# Editing an antibody against a MerR family regulator

The target was a MerR family transcriptional regulator from Aneurinibacillus aneurinilyticus, possibly a single domain of it: MHTYTAKQITDILQSEGQNINLRTVRYCTQIGILPPLELVGNKRVYTDHHLYYIRAVLTLAKTGESLASIQEKLQSLSLEAIKKISEQMPLYHSERVLENQTHKISED

The starting binder was an antibody Fv: VH: EVQLVESGGGLVQPGGSLRLSCAASGFSVNDHIIHWVRQSPGKGLEWVARIFEKIRVTRYADSVKGRFTISADTSKNTAYLQMNSLRAEDTAIYYCSRLPTPDEAYFSYWGQGTLVTVSS VL: DIQMTQSPILLSASVGDRVTITCRASQDIDDELAWYQQRTNGSPRLLIYSADNLASGVPSRFSGSRSGTDFTLTISSLQPEDIADYYCQQYDEEYVTFGAGTKVEIK

Binder residues carry H: for the heavy chain or L: for the light, target residues have no prefix, and numbering is sequential along each chain. Every structure and binding effect here was computed, not measured.

The site combined helical residues (R23, R26, Y27, T29 to I31, L67, A68 and Q71) with loops and strands between G32 and R44. It offered a hydrophobic patch around I31, I33 and L67, exposed backbone, and several basic side chains. A script chose the edits, applying each set to the best design so far, the incumbent.

1. The first variant combined H:F52I, H:I55T, H:R59S and L:D92N. Originally, H:F52 rested on I31, H:I55 covered the hydrophobic patch, H:R59 hydrogen-bonded to the backbone of G32 and L34, and L:D92 formed a salt bridge with R26. For these edits, the model expected binding to fall sharply. No reliable pose emerged, and with packing, hydrogen bonding and charge all altered, no single edit could be blamed.

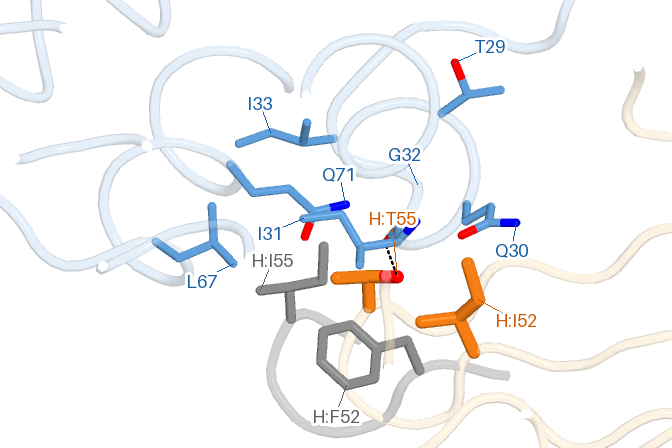
H:I55T and H:F52I near I31, I33 and L67, with old side chains gray, new ones orange and target residues blue. Here and below, any dashes link polar atoms that lie close in one sampled model; the text counts only contacts that most of the models share.

2. Next came H:R50I and H:D103E. H:R50 had hydrogen-bonded to the backbone of T29 and Q30, while H:D103 touched Y27 and made a salt bridge with R23. My read on the pair: a large predicted loss in affinity. The complex could not be modelled with confidence. An isoleucine side chain cannot donate hydrogen bonds, a plausible cause, though the edits were not separated.

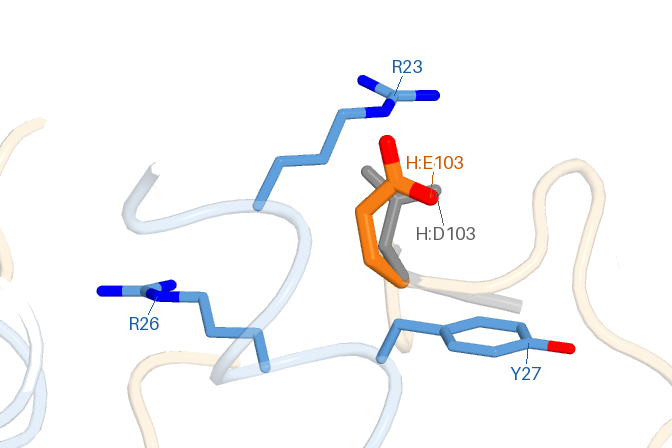
H:D103E beside R23, R26 and Y27, with the variant laid onto the incumbent's pose.

3. H:F52K changed only the CDR-H2 ring that lay against I31. Predicted affinity class for H:F52K: severely compromised. Although the new contacts were uncertain, the lone edit pinned the effect on this position. Lysine probably sacrificed flat, nonpolar packing while bringing a charge to a surface that could not compensate for it.

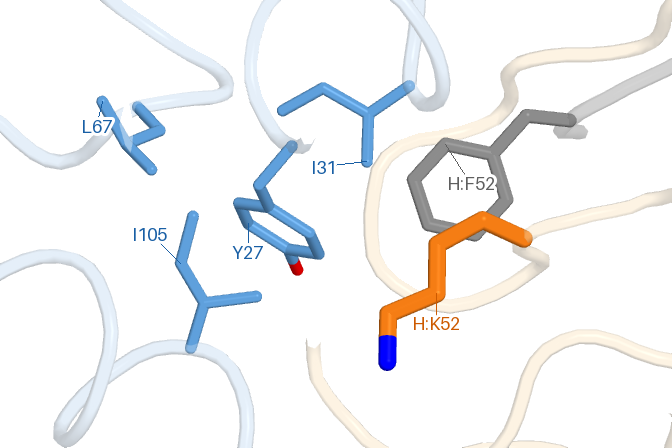
H:F52K with Y27, I31 and L67.

4. H:I33F enlarged a CDR-H1 residue sitting against Q30 and I31, and L:D92N neutralized a salt-bridge partner of R26. With both installed, the antibody was predicted to be a far inferior binder. It found no convincing placement. The ring may have crowded the helix, the amide may have weakened the attraction to R26, or both.

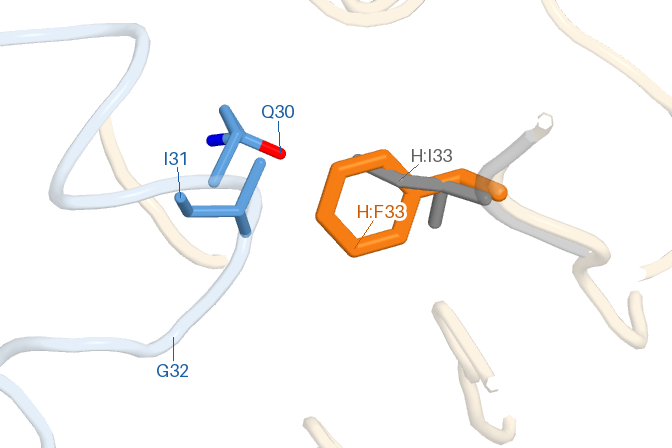
H:I33F near Q30, I31 and G32, superimposed on the incumbent's pose.

5. H:I55V shortened the CDR-H2 side chain that touched I31, I33, L67, A68 and Q71. Computed for H:I55V: much weaker binding to the target. There was no trustworthy geometry to inspect, but valine keeps isoleucine's branching and nonpolar character while being one carbon smaller. That suggested the patch needed filling closely, and that hydrophobicity alone was not enough.

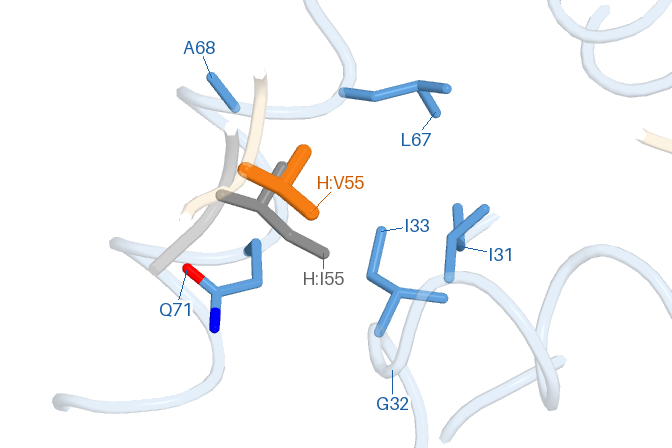
H:I55V among I31, I33, L67, A68 and Q71.

6. H:F52Y added a hydroxyl to the ring on I31, and L:Y95R replaced a tyrosine that leaned on R44. Bottom line on the pair: poorer predicted binding. The drop was milder than the earlier ones, though the pose remained doubtful. A polar group by the hydrophobic patch or repulsion between L:R95 and R44 could have been responsible.

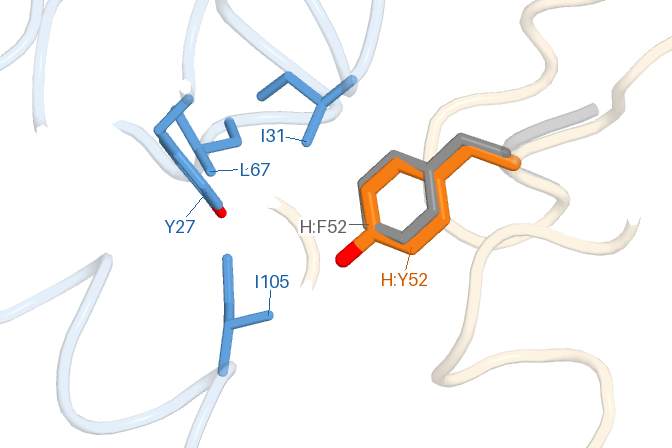
H:F52Y alongside Y27, I31 and L67.

7. This variant carried H:I33Y, H:D103I, L:Q27D and L:E94Y. H:I33 had touched Q30 and I31, H:D103 met R23 and Y27, and L:Q27 lay against K43. L:E94 contacted T29 and L37, hydrogen-bonding to the latter's backbone. The model expected binding to drop steeply, and offered no dependable structure. Bulky tyrosines and the removal of an acid beside R23 were both reasonable suspects.

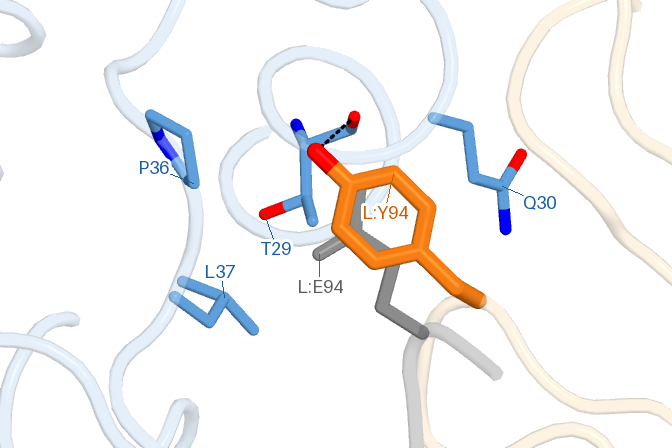
L:E94Y with T29, Q30, P36 and L37.

8. H:R50Q and H:R59Y replaced the CDR-H2 arginines that bonded to the target's backbone, the former at T29 and Q30, the latter at G32 and L34. My read of the prediction: a major loss in affinity. The binding mode was unresolved. Both replacements can donate hydrogen bonds, but perhaps they lacked the reach or geometry of arginine.

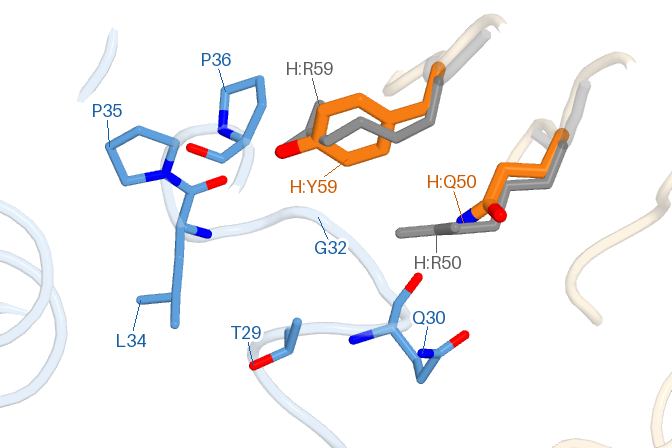
H:R59Y and H:R50Q near T29, Q30, G32 and L34, overlaid on the incumbent's pose.

9. H:R50L and H:D103S revisited the arginine at the T29 and Q30 backbone and the aspartate paired with R23. Modelled affinity class: heavily compromised. No firm pose supported an explanation. Every variant replacing H:R50 had now fared badly, hinting that its hydrogen bonding mattered, but each had also carried another edit.

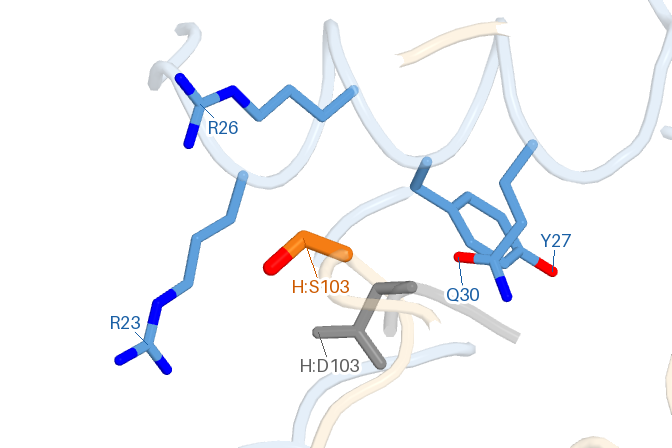
H:D103S beside R23, R26, Y27 and Q30.

10. H:V57D put an acid in place of the CDR-H2 valine that touched G32 and Q71. With it installed, the antibody was expected to prove a much poorer binder. Its contacts could not be assigned reliably. Aspartate holds its charge close to the main chain, where it may have been poorly hydrated or repelled by backbone oxygens around G32.

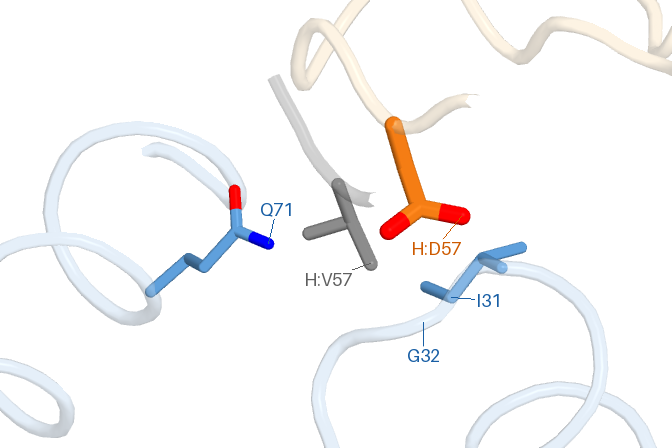
H:V57D near I31, G32 and Q71.

11. H:V57K gave that same valine, next to G32 and Q71, a basic replacement. Computed for H:V57K: tighter binding, making this the incumbent. H:K57 kept the contact with G32 but not Q71, while H:I55 lost A68 and H:R59 lost its hydrogen bond to G32. These contacts did not explain the gain. Possibly lysine's long stem stood in for valine while its charge reached water, something aspartate could not manage.

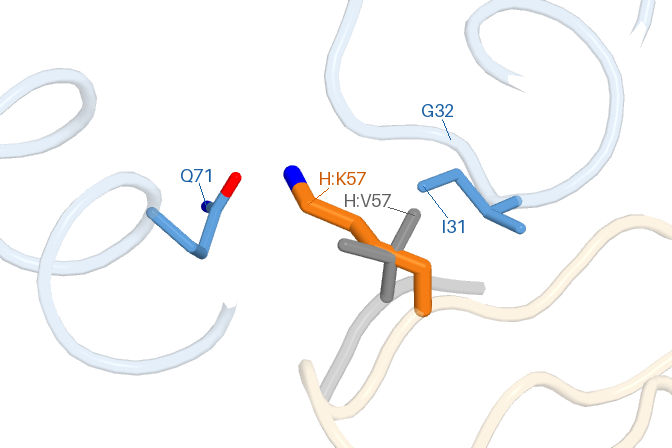
H:V57K near I31, G32 and Q71.

12. H:K54E reversed the charge of a CDR-H2 residue that only grazed A68 and D108, and L:E94Q neutralized the CDR-L3 glutamate at T29 and L37. Bottom line: improved predicted binding, and both edits were kept. The pose shifted, with H:E54 resting on L67 and L:Q94 hydrogen-bonding to the T29 backbone. H:P102 moved from Y27 to R26 and Q30, and L:D28 gained a backbone-to-backbone hydrogen bond with N42. Meanwhile H:R50 stopped packing against Q30, and H:D103 lost its salt bridge with R23. The benefit may have come from this overall reseating, and neither edit could be credited alone.

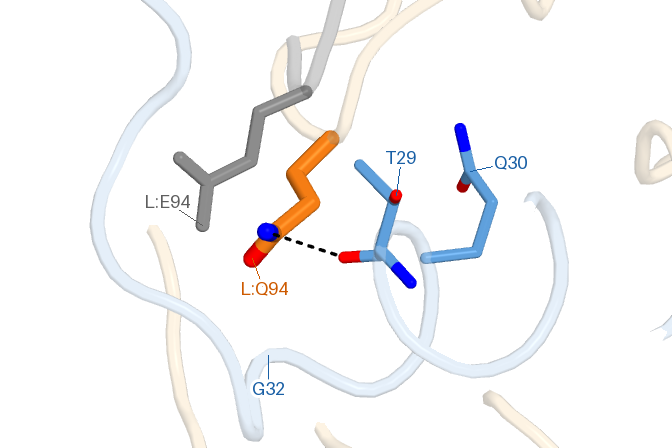
L:E94Q with T29, Q30 and G32, the previous binder laid onto the new pose.

13. H:E54D, H:P102T, L:D28S and L:E93A came together. In the incumbent, H:E54 touched L67, H:P102 met R26 and Q30, L:D28 engaged N42 and K43, and L:E93 formed a salt bridge with R44. For this set, the model expected binding to fall a long way, and it settled on no clear arrangement. Removing acids near K43 and R44 could have hurt, as could shortening H:E54 or loosening CDR-H3 by replacing a proline.

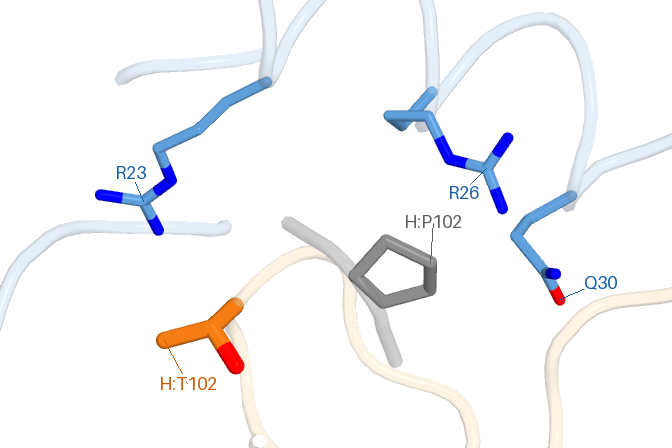
H:P102T near R23, R26 and Q30, placed on the incumbent's pose.

14. The next set was H:D103E, L:Q27L, L:D92E and L:E93W. Beforehand, H:D103 touched R23 and Y27, L:Q27 touched L39, and L:D92 and L:E93 both formed salt bridges with R44. L:D92 also had a backbone hydrogen bond to Q30. My read: a gain in predicted affinity, and all four edits entered the incumbent. L:W93 spread across T29, P36, L37 and R44, while L:E92 packed against R44 and preserved the salt bridge. H:E103 added R26 to its contacts, and L:L27 added N42. Plausibly one acid sufficed for R44, freeing its neighbor to supply a broad aromatic surface, though no edit was isolated.

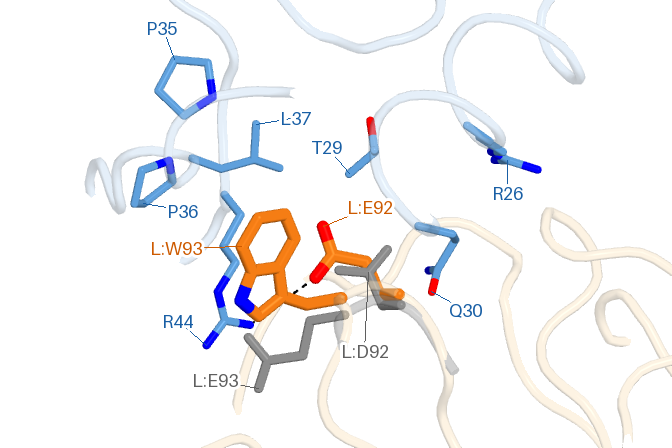
L:E93W and L:D92E with T29, P36, L37 and R44.

15. H:I33L reshaped a side chain resting on Q30, and L:V96Y enlarged a CDR-L3 residue with no consistent target contact. Predicted affinity class: compromised, so the incumbent stayed. H:L33 still touched Q30, and L:Y96 formed a hydrogen bond to it. However, packing was lost between H:E103 and Y27, L:W93 and T29, and L:Q94 and Q30. Accommodating the new side chains seemingly cost more than the added bond repaid.

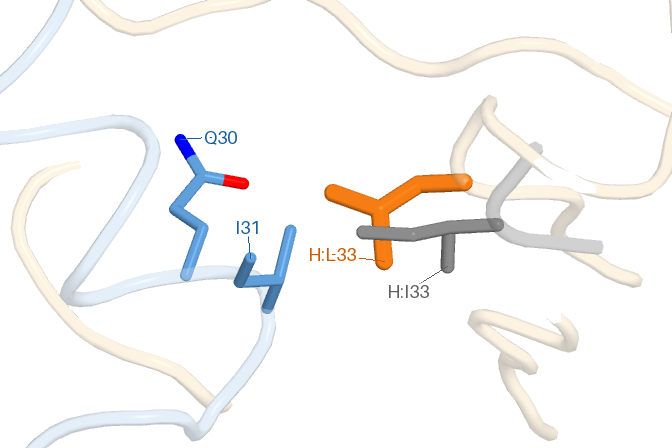
H:I33L beside Q30 and I31.

16. This variant joined H:I55Y, L:D28Q, L:W93Y and L:Q94L. H:I55 had filled the hydrophobic patch, L:D28 held N42 and paired with the charge of K43, L:W93 covered the surface around P36, and L:Q94 bonded to the T29 backbone. With these installed, the binder was modelled as greatly inferior, with no credible pose. Possible causes included crowding at the patch, a smaller ring over P36, and forfeited polar contacts.

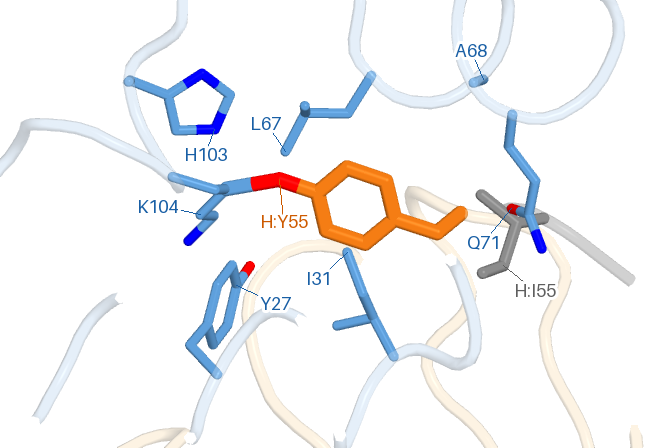
H:I55Y among I31, L67, A68 and Q71.

17. H:F52R and H:I55S replaced residues that shared I31 and L67, with H:I55 also reaching I33 and Q71. Computed for the pair: far weaker binding to the target. The resulting interface was uncertain. A charged side chain and a small polar one probably left the hydrophobic patch poorly covered, consistent with the single edits at both positions.

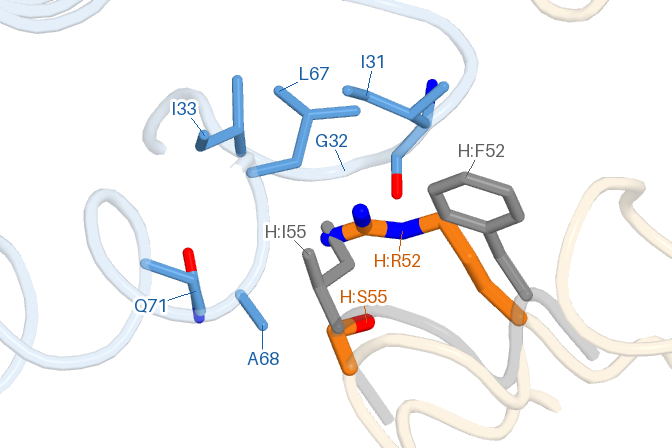
H:I55S and H:F52R near I31, I33, L67 and Q71, mapped onto the incumbent's pose.

The best design was variant 14, predicted to bind far better than the start. It carried H:K54E, H:V57K, H:D103E, L:Q27L, L:D92E, L:E93W and L:E94Q.

Its sequence was: VH: EVQLVESGGGLVQPGGSLRLSCAASGFSVNDHIIHWVRQSPGKGLEWVARIFEEIRKTRYADSVKGRFTISADTSKNTAYLQMNSLRAEDTAIYYCSRLPTPEEAYFSYWGQGTLVTVSS VL: DIQMTQSPILLSASVGDRVTITCRASLDIDDELAWYQQRTNGSPRLLIYSADNLASGVPSRFSGSRSGTDFTLTISSLQPEDIADYYCQQYEWQYVTFGAGTKVEIK

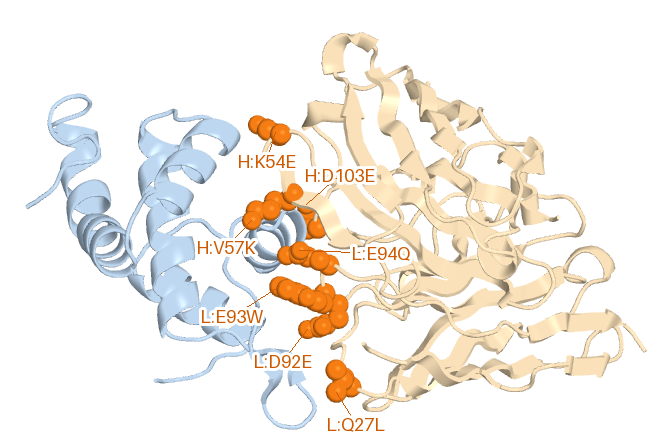
The final complex, with the target pale blue, the binder pale orange and side chains that differ from the start as orange spheres.

What did this target want? Most clearly, the predictions favored closely fitted nonpolar side chains over I31, I33 and L67: the ring of H:F52 and the full length of H:I55. Next to G32, they preferred H:K57 to valine, and valine to aspartate.

The remaining preferences rested on combined edits and modelled contacts. The predictions favored hydrogen-bond donors, H:R50 and L:Q94, at the backbone of Q30 and T29, with H:I33 against Q30 and the broad L:W93 over P36 and L37. Acids suited the basic residues: L:D30, L:D31 and L:E32 at R26, L:D28 at K43, and L:E92 at R44. H:E103 lay along R23, R26 and Y27 without a salt bridge. It appeared in both a losing and a winning variant, a reminder that a group's outcome does not judge each member.

The predictions argued against putting charge at H:F52, trimming H:I55, or placing a short acid beside G32. More tentatively, they disfavored replacing H:R50 or adding bulk around Q30, even when that bulk brought a new hydrogen bond.